Scientist: The target is 16522_t:CDS:1 from Funneliformis geosporum, perhaps one domain of a longer protein. Target sequence: MKNRWMSELEMIKQNPGQSVSDYAQKFKMLMQRVDTTGGFGQHYIISKFIRGLSPHLMTMVVGHSPQTLDAAITKAKEIETGFTIAQPVQQQQ
The binder is a nanobody, numbered straight along its chain rather than by an antibody scheme. Starting sequence: EVQLVESGGGLVQPGGSLRLSCAASGFTISTYVMAWFRQAPGKEREFVAESYPNGKTYYGASVVGRFTMSRDDSKNTVYLQMNSLRAEDTAVYYCAAVLPDNYFYDYDYWGQGTLVTVSS

Predicted structure:
Amino acid sequence: MKNRWMSELEMIKQNPGQSVSDYAQKFKMLMQRVDTTGGFGQHYIISKFIRGLSPHLMTMVVGHSPQTLDAAITKAKEIETGFTIAQPVQQQQ
Amino acid sequence: EVQLVESGGGLVQPGGSLRLSCAASGFTISTYVMAWFRQAPGKEREFVAESYPNGKTYYGASVVGRFTMSRDDSKNTVYLQMNSLRAEDTAVYYCAAVLPDNYFYDYDYWGQGTLVTVSS
């Protein structure tokens, strides 16, 4: 028997006009409620978030191969704003 | 041909320990997310543990603190050490593999499963 939160997880996605920050906050809140059942791996969680992004953000985020939810969120935000935060001087450490 | 072959299942008493192995062939586990799932009769498949190539390991809430997943790259094998076993841990345990940048939520490869029975 799935509760309301599991049904929301199946349907969650970034709506037209919704910011990445707002989508990510709702996604994280939902994951906190659902994860109390212990049913999901990190790969599933990251993949679900990415596949819920708007199509152009999803495509670009996939290209950066994020391996945590926070990395996927950070990258999606960076792409959305058009900013590259990278200092050209160091990619190490 | 890709194969994942689980072994080490069996009958164990509550509070006991068991170590599962999953030997991979046809690919090198070093670049894959490797995972354990389990399925009890009449229940949906449940996430147990996963190990990323970068060394990070994640556990399902029902097993955290009791189960430990590890890798042995020289044997192309992953393990699941199961301690403090309980009746609710009775299930068929499956090994699975997926490339970390494959963001479909299904794993690419699955083993045949090994049965763990915790008698009480």
């Amino acid at each position: 028997m799935k509760n309301r939160w599991m049904s929301e997880l199946e349907m969650i996605k970034q709506n037209p006009g919704q910011s990445v920050s707002d989508y990510a906050q709702k996604f994280k809140m939902l994951m906190q409620r659902v994860d109390t059942t212990g049913g999901f791996g990190q790969h599933y969680i990251i993949s679900k978030f990415i596949r819920g992004l708007s199509p152009h953000l999803m495509t670009m985020v996939v290209g950066h191969s994020p391996q945590t939810l926070d990395a996927a969120i950070t990258k999606a935000k960076e792409i959305e704003t058009g900013f590259t935060i990278a200092q050209p001087v160091q990619q190490q450490q | 041909e890709v194969q994942l072959v689980e072994s080490g299942g069996g009958l164990v008493q509550p509070g006991g320990s068991l170590r599962l192995s999953c030997a991979a062939s046809g690919f090198t586990i070093s670049t894959y997310v490797m995972a354990w799932f389990r399925q009890a009769p009449g229940k949906e498949r449940e996430f147990v543990a996963e190990s990323y190539p970068n060394g990070k390991t994640y556990y399902g809430a029902s097993v955290v603190g009791r189960f430990t997943m590890s890798r042995d790259d020289s044997k192309n094998t992953v393990y699941l050490q199961m301690n403090s076993l309980r009746a609710e841990d009775t299930a068929v345990y499956y090994c699975a593999a997926v490339l970390p940048d494959n963001y479909f939520y299904d794993y690419d490869y699955w083993g045949q499963g090994t049965l763990v029975t915790v008698s009480s």
Where does the binder sit?

Colleague: On a helix running from the target's Gln42 to Arg51, plus the loop before it (Phe40, Gly41) and a nearby patch of Val62, Ser65, Pro66 and Gln67. The binder's framework Phe47 rests on Phe40 and Gly41. From CDR2, Glu50 and Tyr52 hydrogen-bond to the target's backbone around Gln42 and His43, while Tyr58 touches Gln42. From CDR3, Val98 meets His43, Asn102 offers it a backbone hydrogen bond, Tyr103 fills a pocket between Ile46, Ile50, Val62 and Pro66, and Phe104 lies against Arg51. All of this, structures and rankings alike, is computer prediction; no assay stands behind it.

Scientist: Start with CDR3, then. What does V98N do to the contact with the target's His43?

Colleague: The candidate ranks lower, so the starting design remains the reference. Val98 makes a small greasy contact with His43; Asn98 replaces it with a hydrogen bond to the same residue. The likely reason is that the polar side chain gives up more in greasy contact than its new bond returns.

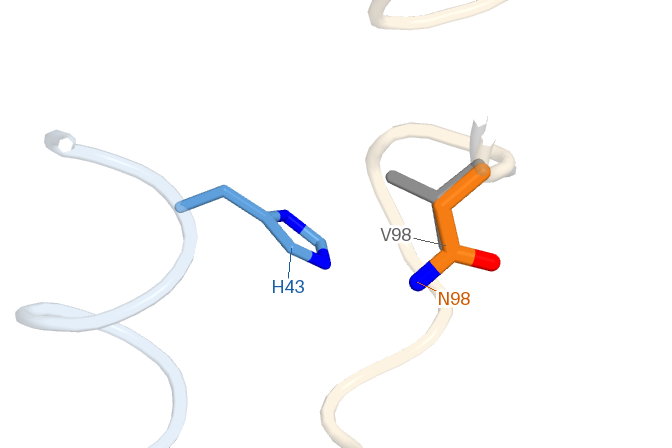
Close-up of V98N beside the target's His43, with the old side chain in gray, the new one in orange and the target in blue. Only one of the repeated predictions is pictured each time, with dashes for its possible hydrogen bonds; a bond that most other predictions lack is treated as absent in the text.

Scientist: Next is Y103R, in the pocket. How does arginine fare there?

Colleague: Computed binding goes down by a large margin, and the reference is unchanged. Tyr103 nestles among Ile46, Ser47, Ile50, Val62, Ser65 and Pro66, and its side chain hydrogen-bonds to the backbone of Pro66. With Arg103 the model finds no placement it trusts. Probably a charged side chain without a ring is a poor match for such a greasy pocket.

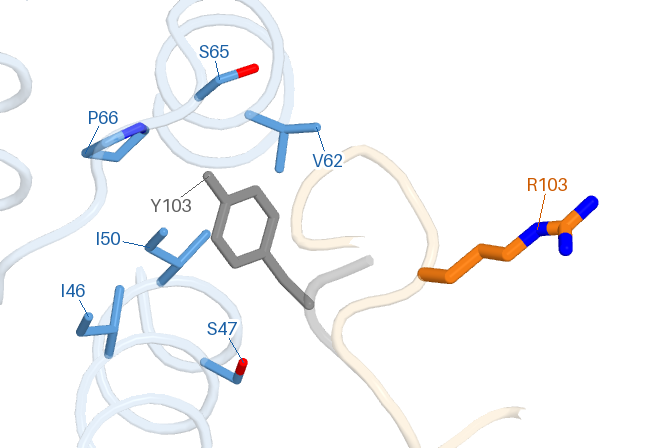
Close-up of Y103R, the variant laid onto the earlier design's pose, with the target's Ile46, Ser47, Ile50, Val62, Ser65 and Pro66.

Scientist: Moving to CDR2, the change is Y52W. Tyr52 touches the target's Gln42 and Gln67 and hydrogen-bonds to the backbone of His43. What happens with tryptophan?

Colleague: This one ranks higher and becomes the new reference, so Trp52 is carried forward. The hydrogen bond to His43 goes, but Trp52 now covers His43 and Ile46 as well as Gln42 and Gln67. The larger aromatic surface plausibly outweighs the lost bond.

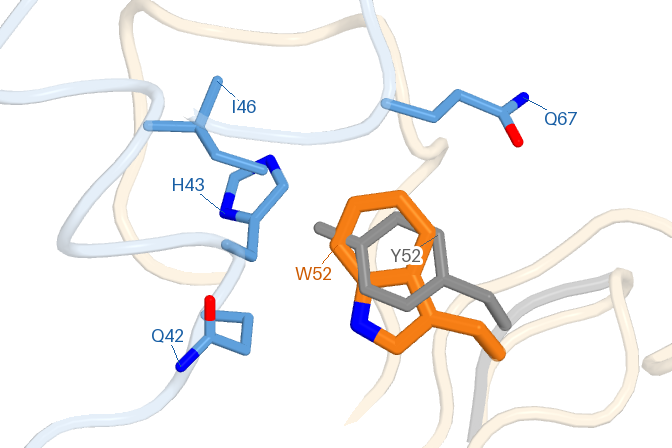
Close-up of Y52W with the target's Gln42, His43, Ile46 and Gln67.

Scientist: With Trp52 in place, consider D101E in CDR3. It keeps the charge and adds a little length. Does the target notice?

Colleague: Computed binding falls a long way, and the reference holds. Asp101 only grazes the target's Ser65, and with Glu101 the model no longer commits to a binding arrangement. So slight a contact doesn't explain so large a drop.

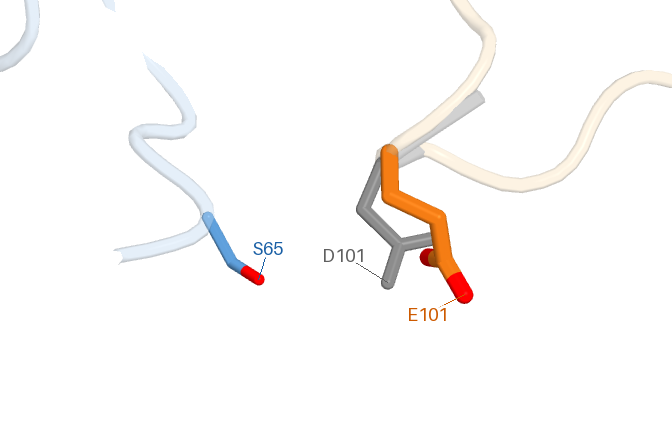
Close-up of D101E, the variant laid onto the earlier design's pose, with the target's Ser65.

Scientist: Then N54Y, in CDR2. Asn54 sits at the edge, just reaching the target's Gln67. What does a big aromatic do?

Colleague: It ranks far lower, leaving the reference as it was. Tyr54 finds no lasting partner on the target, the whole pose moves, and Tyr103 loses a backbone hydrogen bond to Arg51. Perhaps the added bulk is simply hard to accommodate at this edge.

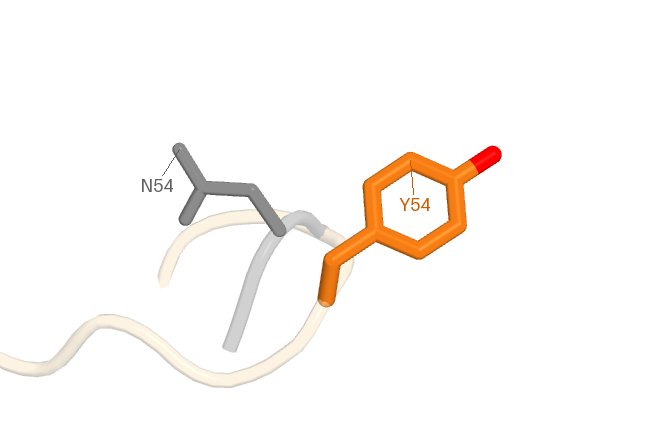
Close-up of N54Y, the old binder laid onto the new pose, with no target residue close enough to be drawn.

Scientist: What about N102F? Asn102 gives the target's His43 a hydrogen bond from its backbone, not its side chain.

Colleague: Computed binding drops sharply, and the reference stays. Oddly, Phe102 gains plenty: it presses against His43, Ile46, Ser47, Ile50 and Pro66. But the pose shifts, Asn102's backbone bond is gone, and Tyr103 loses Ile46, Ser47 and Ile50. It looks as if the new ring competes with Tyr103 for the same pocket.

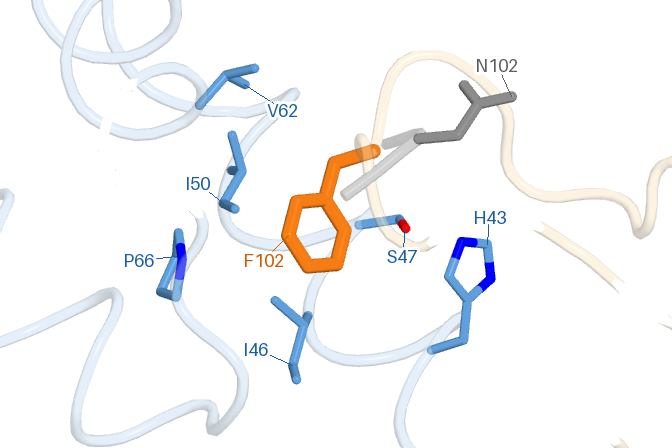
Close-up of N102F with the target's His43, Ile46, Ser47, Ile50, Val62 and Pro66.

Scientist: Now E50V in CDR2. Glu50 touches Gly41 and Gln42, and its side chain hydrogen-bonds to the backbone of Gln42 and His43.

Colleague: The candidate ranks far lower; the reference is kept. With Val50 the model can't settle how the two proteins meet. Valine's side chain cannot hydrogen-bond, so the likely cost is Glu50's hold on the target's backbone.

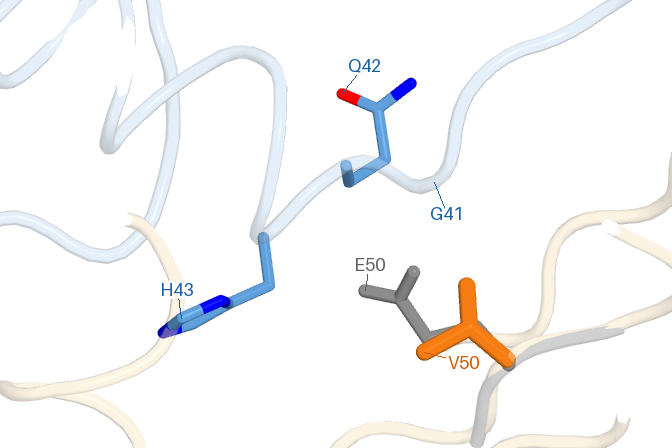
Close-up of E50V, the variant laid onto the earlier design's pose, with the target's Gly41, Gln42 and His43.

Scientist: And F104N? In the reference, Phe104 lies over the target's Arg51 and Val62.

Colleague: Essentially level with the reference, so the change isn't adopted. Asn104 drops both contacts but forms a backbone hydrogen bond to Ser47, and the neighbouring Tyr105 picks up Tyr44 and Lys48. Those gains may offset the lost ring, which suggests position 104 is tolerant.

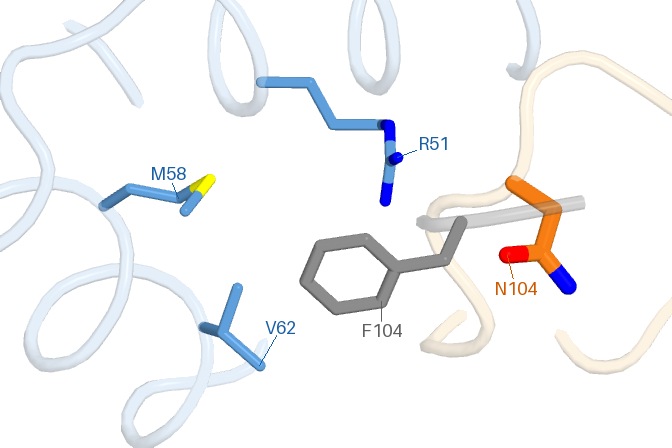
Close-up of F104N with the target's Arg51, Met58 and Val62.

Scientist: Back to position 52, this time W52L: still greasy, but smaller and not aromatic.

Colleague: Computed binding goes down, and Trp52 stays in the reference. Leu52 keeps none of the tryptophan's contacts with Gln42, His43, Ile46 and Gln67; Phe47 gaining Gly39 doesn't make up for it. Greasiness alone seems insufficient here, with size and the flat ring probably mattering too.

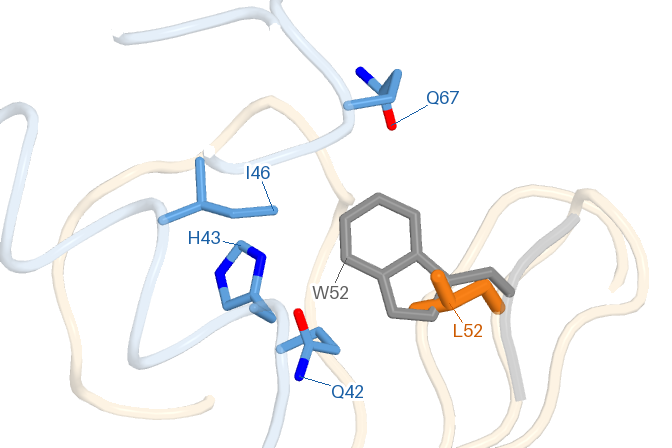
Close-up of W52L with the target's Gln42, His43, Ile46 and Gln67.

Scientist: Position 103 again, with Y103N. It is uncharged and can still hydrogen-bond.

Colleague: It ranks lower, and the reference is unchanged. Asn103 hydrogen-bonds to Ser47 and keeps the backbone bond to Arg51, but it touches only Ser47, abandoning the rest of the pocket and the bond to Pro66's backbone. Small gains by Phe47 and Asn54 elsewhere don't compensate. The side chain is probably too small and polar to fill the space.

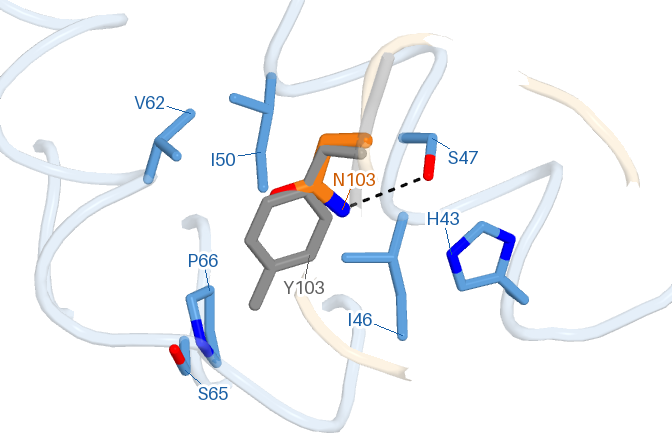
Close-up of Y103N with the target's His43, Ile46, Ser47, Ile50, Val62, Ser65 and Pro66.

Scientist: Y103I is the opposite case: greasy, but with no ring or hydroxyl.

Colleague: This also ranks lower, and Tyr103 remains. Ile103 still meets Ser47, Ile50 and Val62, adds Arg51 and Met58, and keeps the backbone bond to Arg51. It loses Ile46, Ser65 and Pro66, along with the side-chain bond to Pro66's backbone. Tyrosine appears to be valued for greasy bulk and a polar tip together.

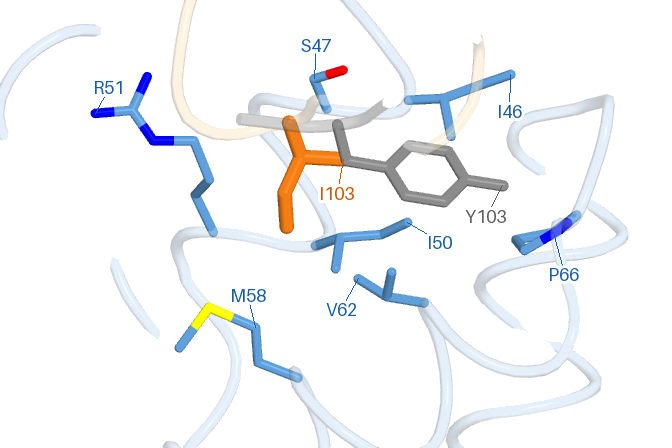
Close-up of Y103I with the target's Ile46, Ser47, Ile50, Arg51, Met58, Val62 and Pro66.

Scientist: Next door, Y105L. Tyr105 only brushes the target's His43.

Colleague: Computed binding goes up, and Leu105 joins Trp52 in the new reference. Leu105 settles against Tyr44, Ser47, Lys48 and Arg51, though Tyr103 gives up its backbone bond to Arg51. A compact greasy side chain seems to suit this stretch of helix, including the carbon-rich parts of Lys48 and Arg51.

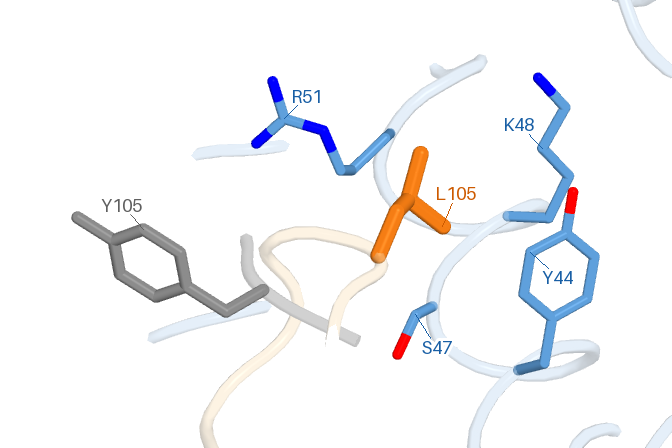
Close-up of Y105L with the target's Tyr44, Ser47, Lys48 and Arg51.

Scientist: On that reference, D101S: shorter than aspartate, and uncharged.

Colleague: It ranks far lower, so Asp101 stays. As with glutamate, the model loses its confident placement. Asp101 makes only a marginal contact with Ser65, so the interface again offers no clear reason.

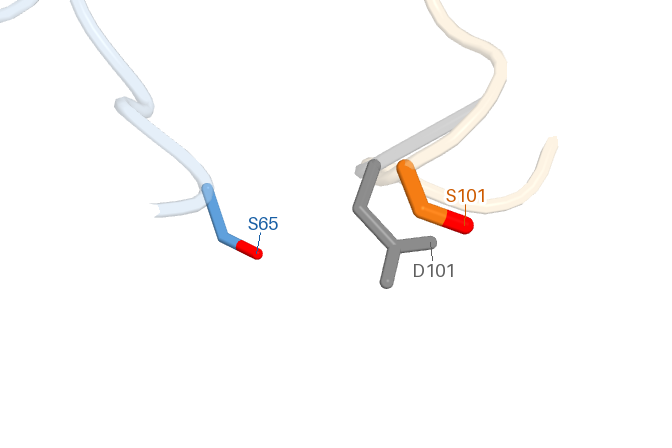
Close-up of D101S, the variant laid onto the earlier design's pose, with the target's Ser65.

Scientist: How about Y58R in CDR2, where Tyr58 rests on the target's Gln42?

Colleague: Computed binding falls heavily, and the reference stands. No dependable pose emerges with Arg58. Swapping an aromatic ring for a flexible charged chain may cost the contact with Gln42, though that one contact hardly accounts for the whole fall.

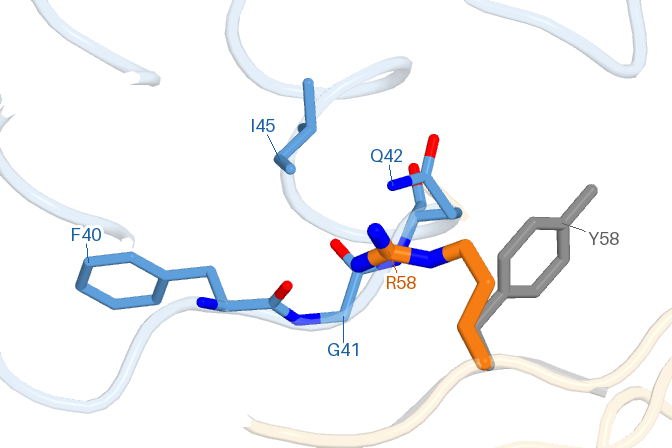
Close-up of Y58R, the variant laid onto the earlier design's pose, with the target's Phe40, Gly41, Gln42 and Ile45.

Scientist: And Y107H, late in CDR3, where Tyr107 is only just within reach of the target's His43?

Colleague: No real difference in rank, so the reference keeps Tyr107. His107 holds no lasting contact with the target. Since the tyrosine contributed little, there was probably little to lose.

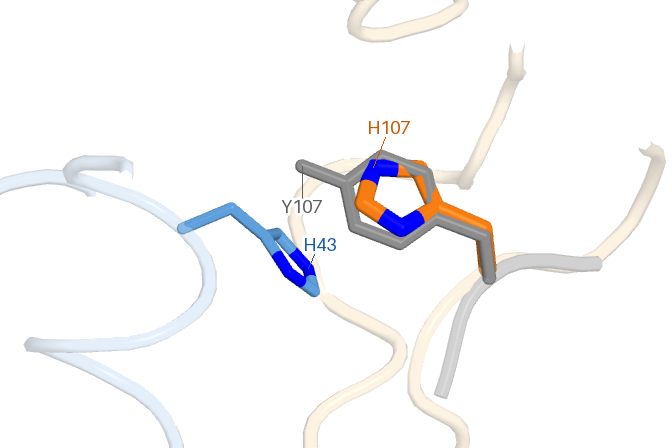
Close-up of Y107H with the target's His43.

Scientist: Then Y103D, which puts a negative charge in the pocket.

Colleague: It ranks far lower, and Tyr103 stays. Tyr103 holds Ile46, Ser47, Ile50, Val62 and Ser65, and bonds to Pro66's backbone; with Asp103 the predicted complex loses its definition. A small charged group is likely a poor exchange for a ring in greasy surroundings.

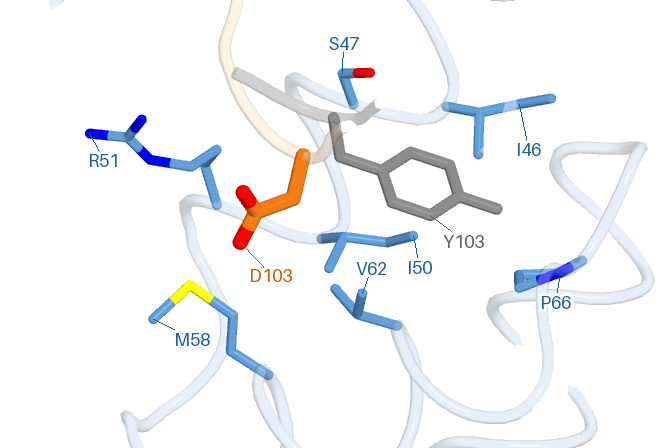
Close-up of Y103D with the target's Ile46, Ser47, Ile50, Arg51, Met58, Val62 and Pro66.

Scientist: So which design comes out on top?

Colleague: The reference carrying Y52W and Y105L. It ranks far higher than the starting design, and its interface is confidently predicted. Final sequence: EVQLVESGGGLVQPGGSLRLSCAASGFTISTYVMAWFRQAPGKEREFVAESWPNGKTYYGASVVGRFTMSRDDSKNTVYLQMNSLRAEDTAVYYCAAVLPDNYFLDYDYWGQGTLVTVSS

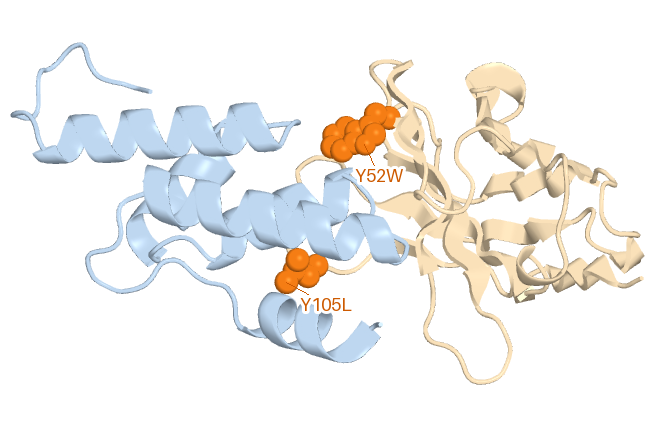
The whole final complex, target in pale blue and binder in pale orange, with the side chains that differ from the start as orange spheres.

Scientist: What does this target want from a binder, then?

Colleague: The predictions favor a broad aromatic at position 52, over Gln42, His43, Ile46 and Gln67: tryptophan outranks both tyrosine and leucine. They favor tyrosine at 103, where arginine, asparagine, isoleucine and aspartate all rank lower; the pocket seems to want greasy bulk plus a hydrogen bond to Pro66's backbone. At 105, leucine against the helix beats tyrosine.

Glu50 looks worth keeping for its bonds to the target's backbone, though only valine was tried. Val98 and Tyr58 also look better left alone, on one substitution each. Asp101 tolerates neither glutamate nor serine, for reasons the contacts don't show.

What to avoid is charge in the 103 pocket, and extra aromatic bulk at 54 or 102, where the pose shifts. Positions 104 and 107 look more forgiving, on one change each. Whether any of these designs truly binds remains unknown.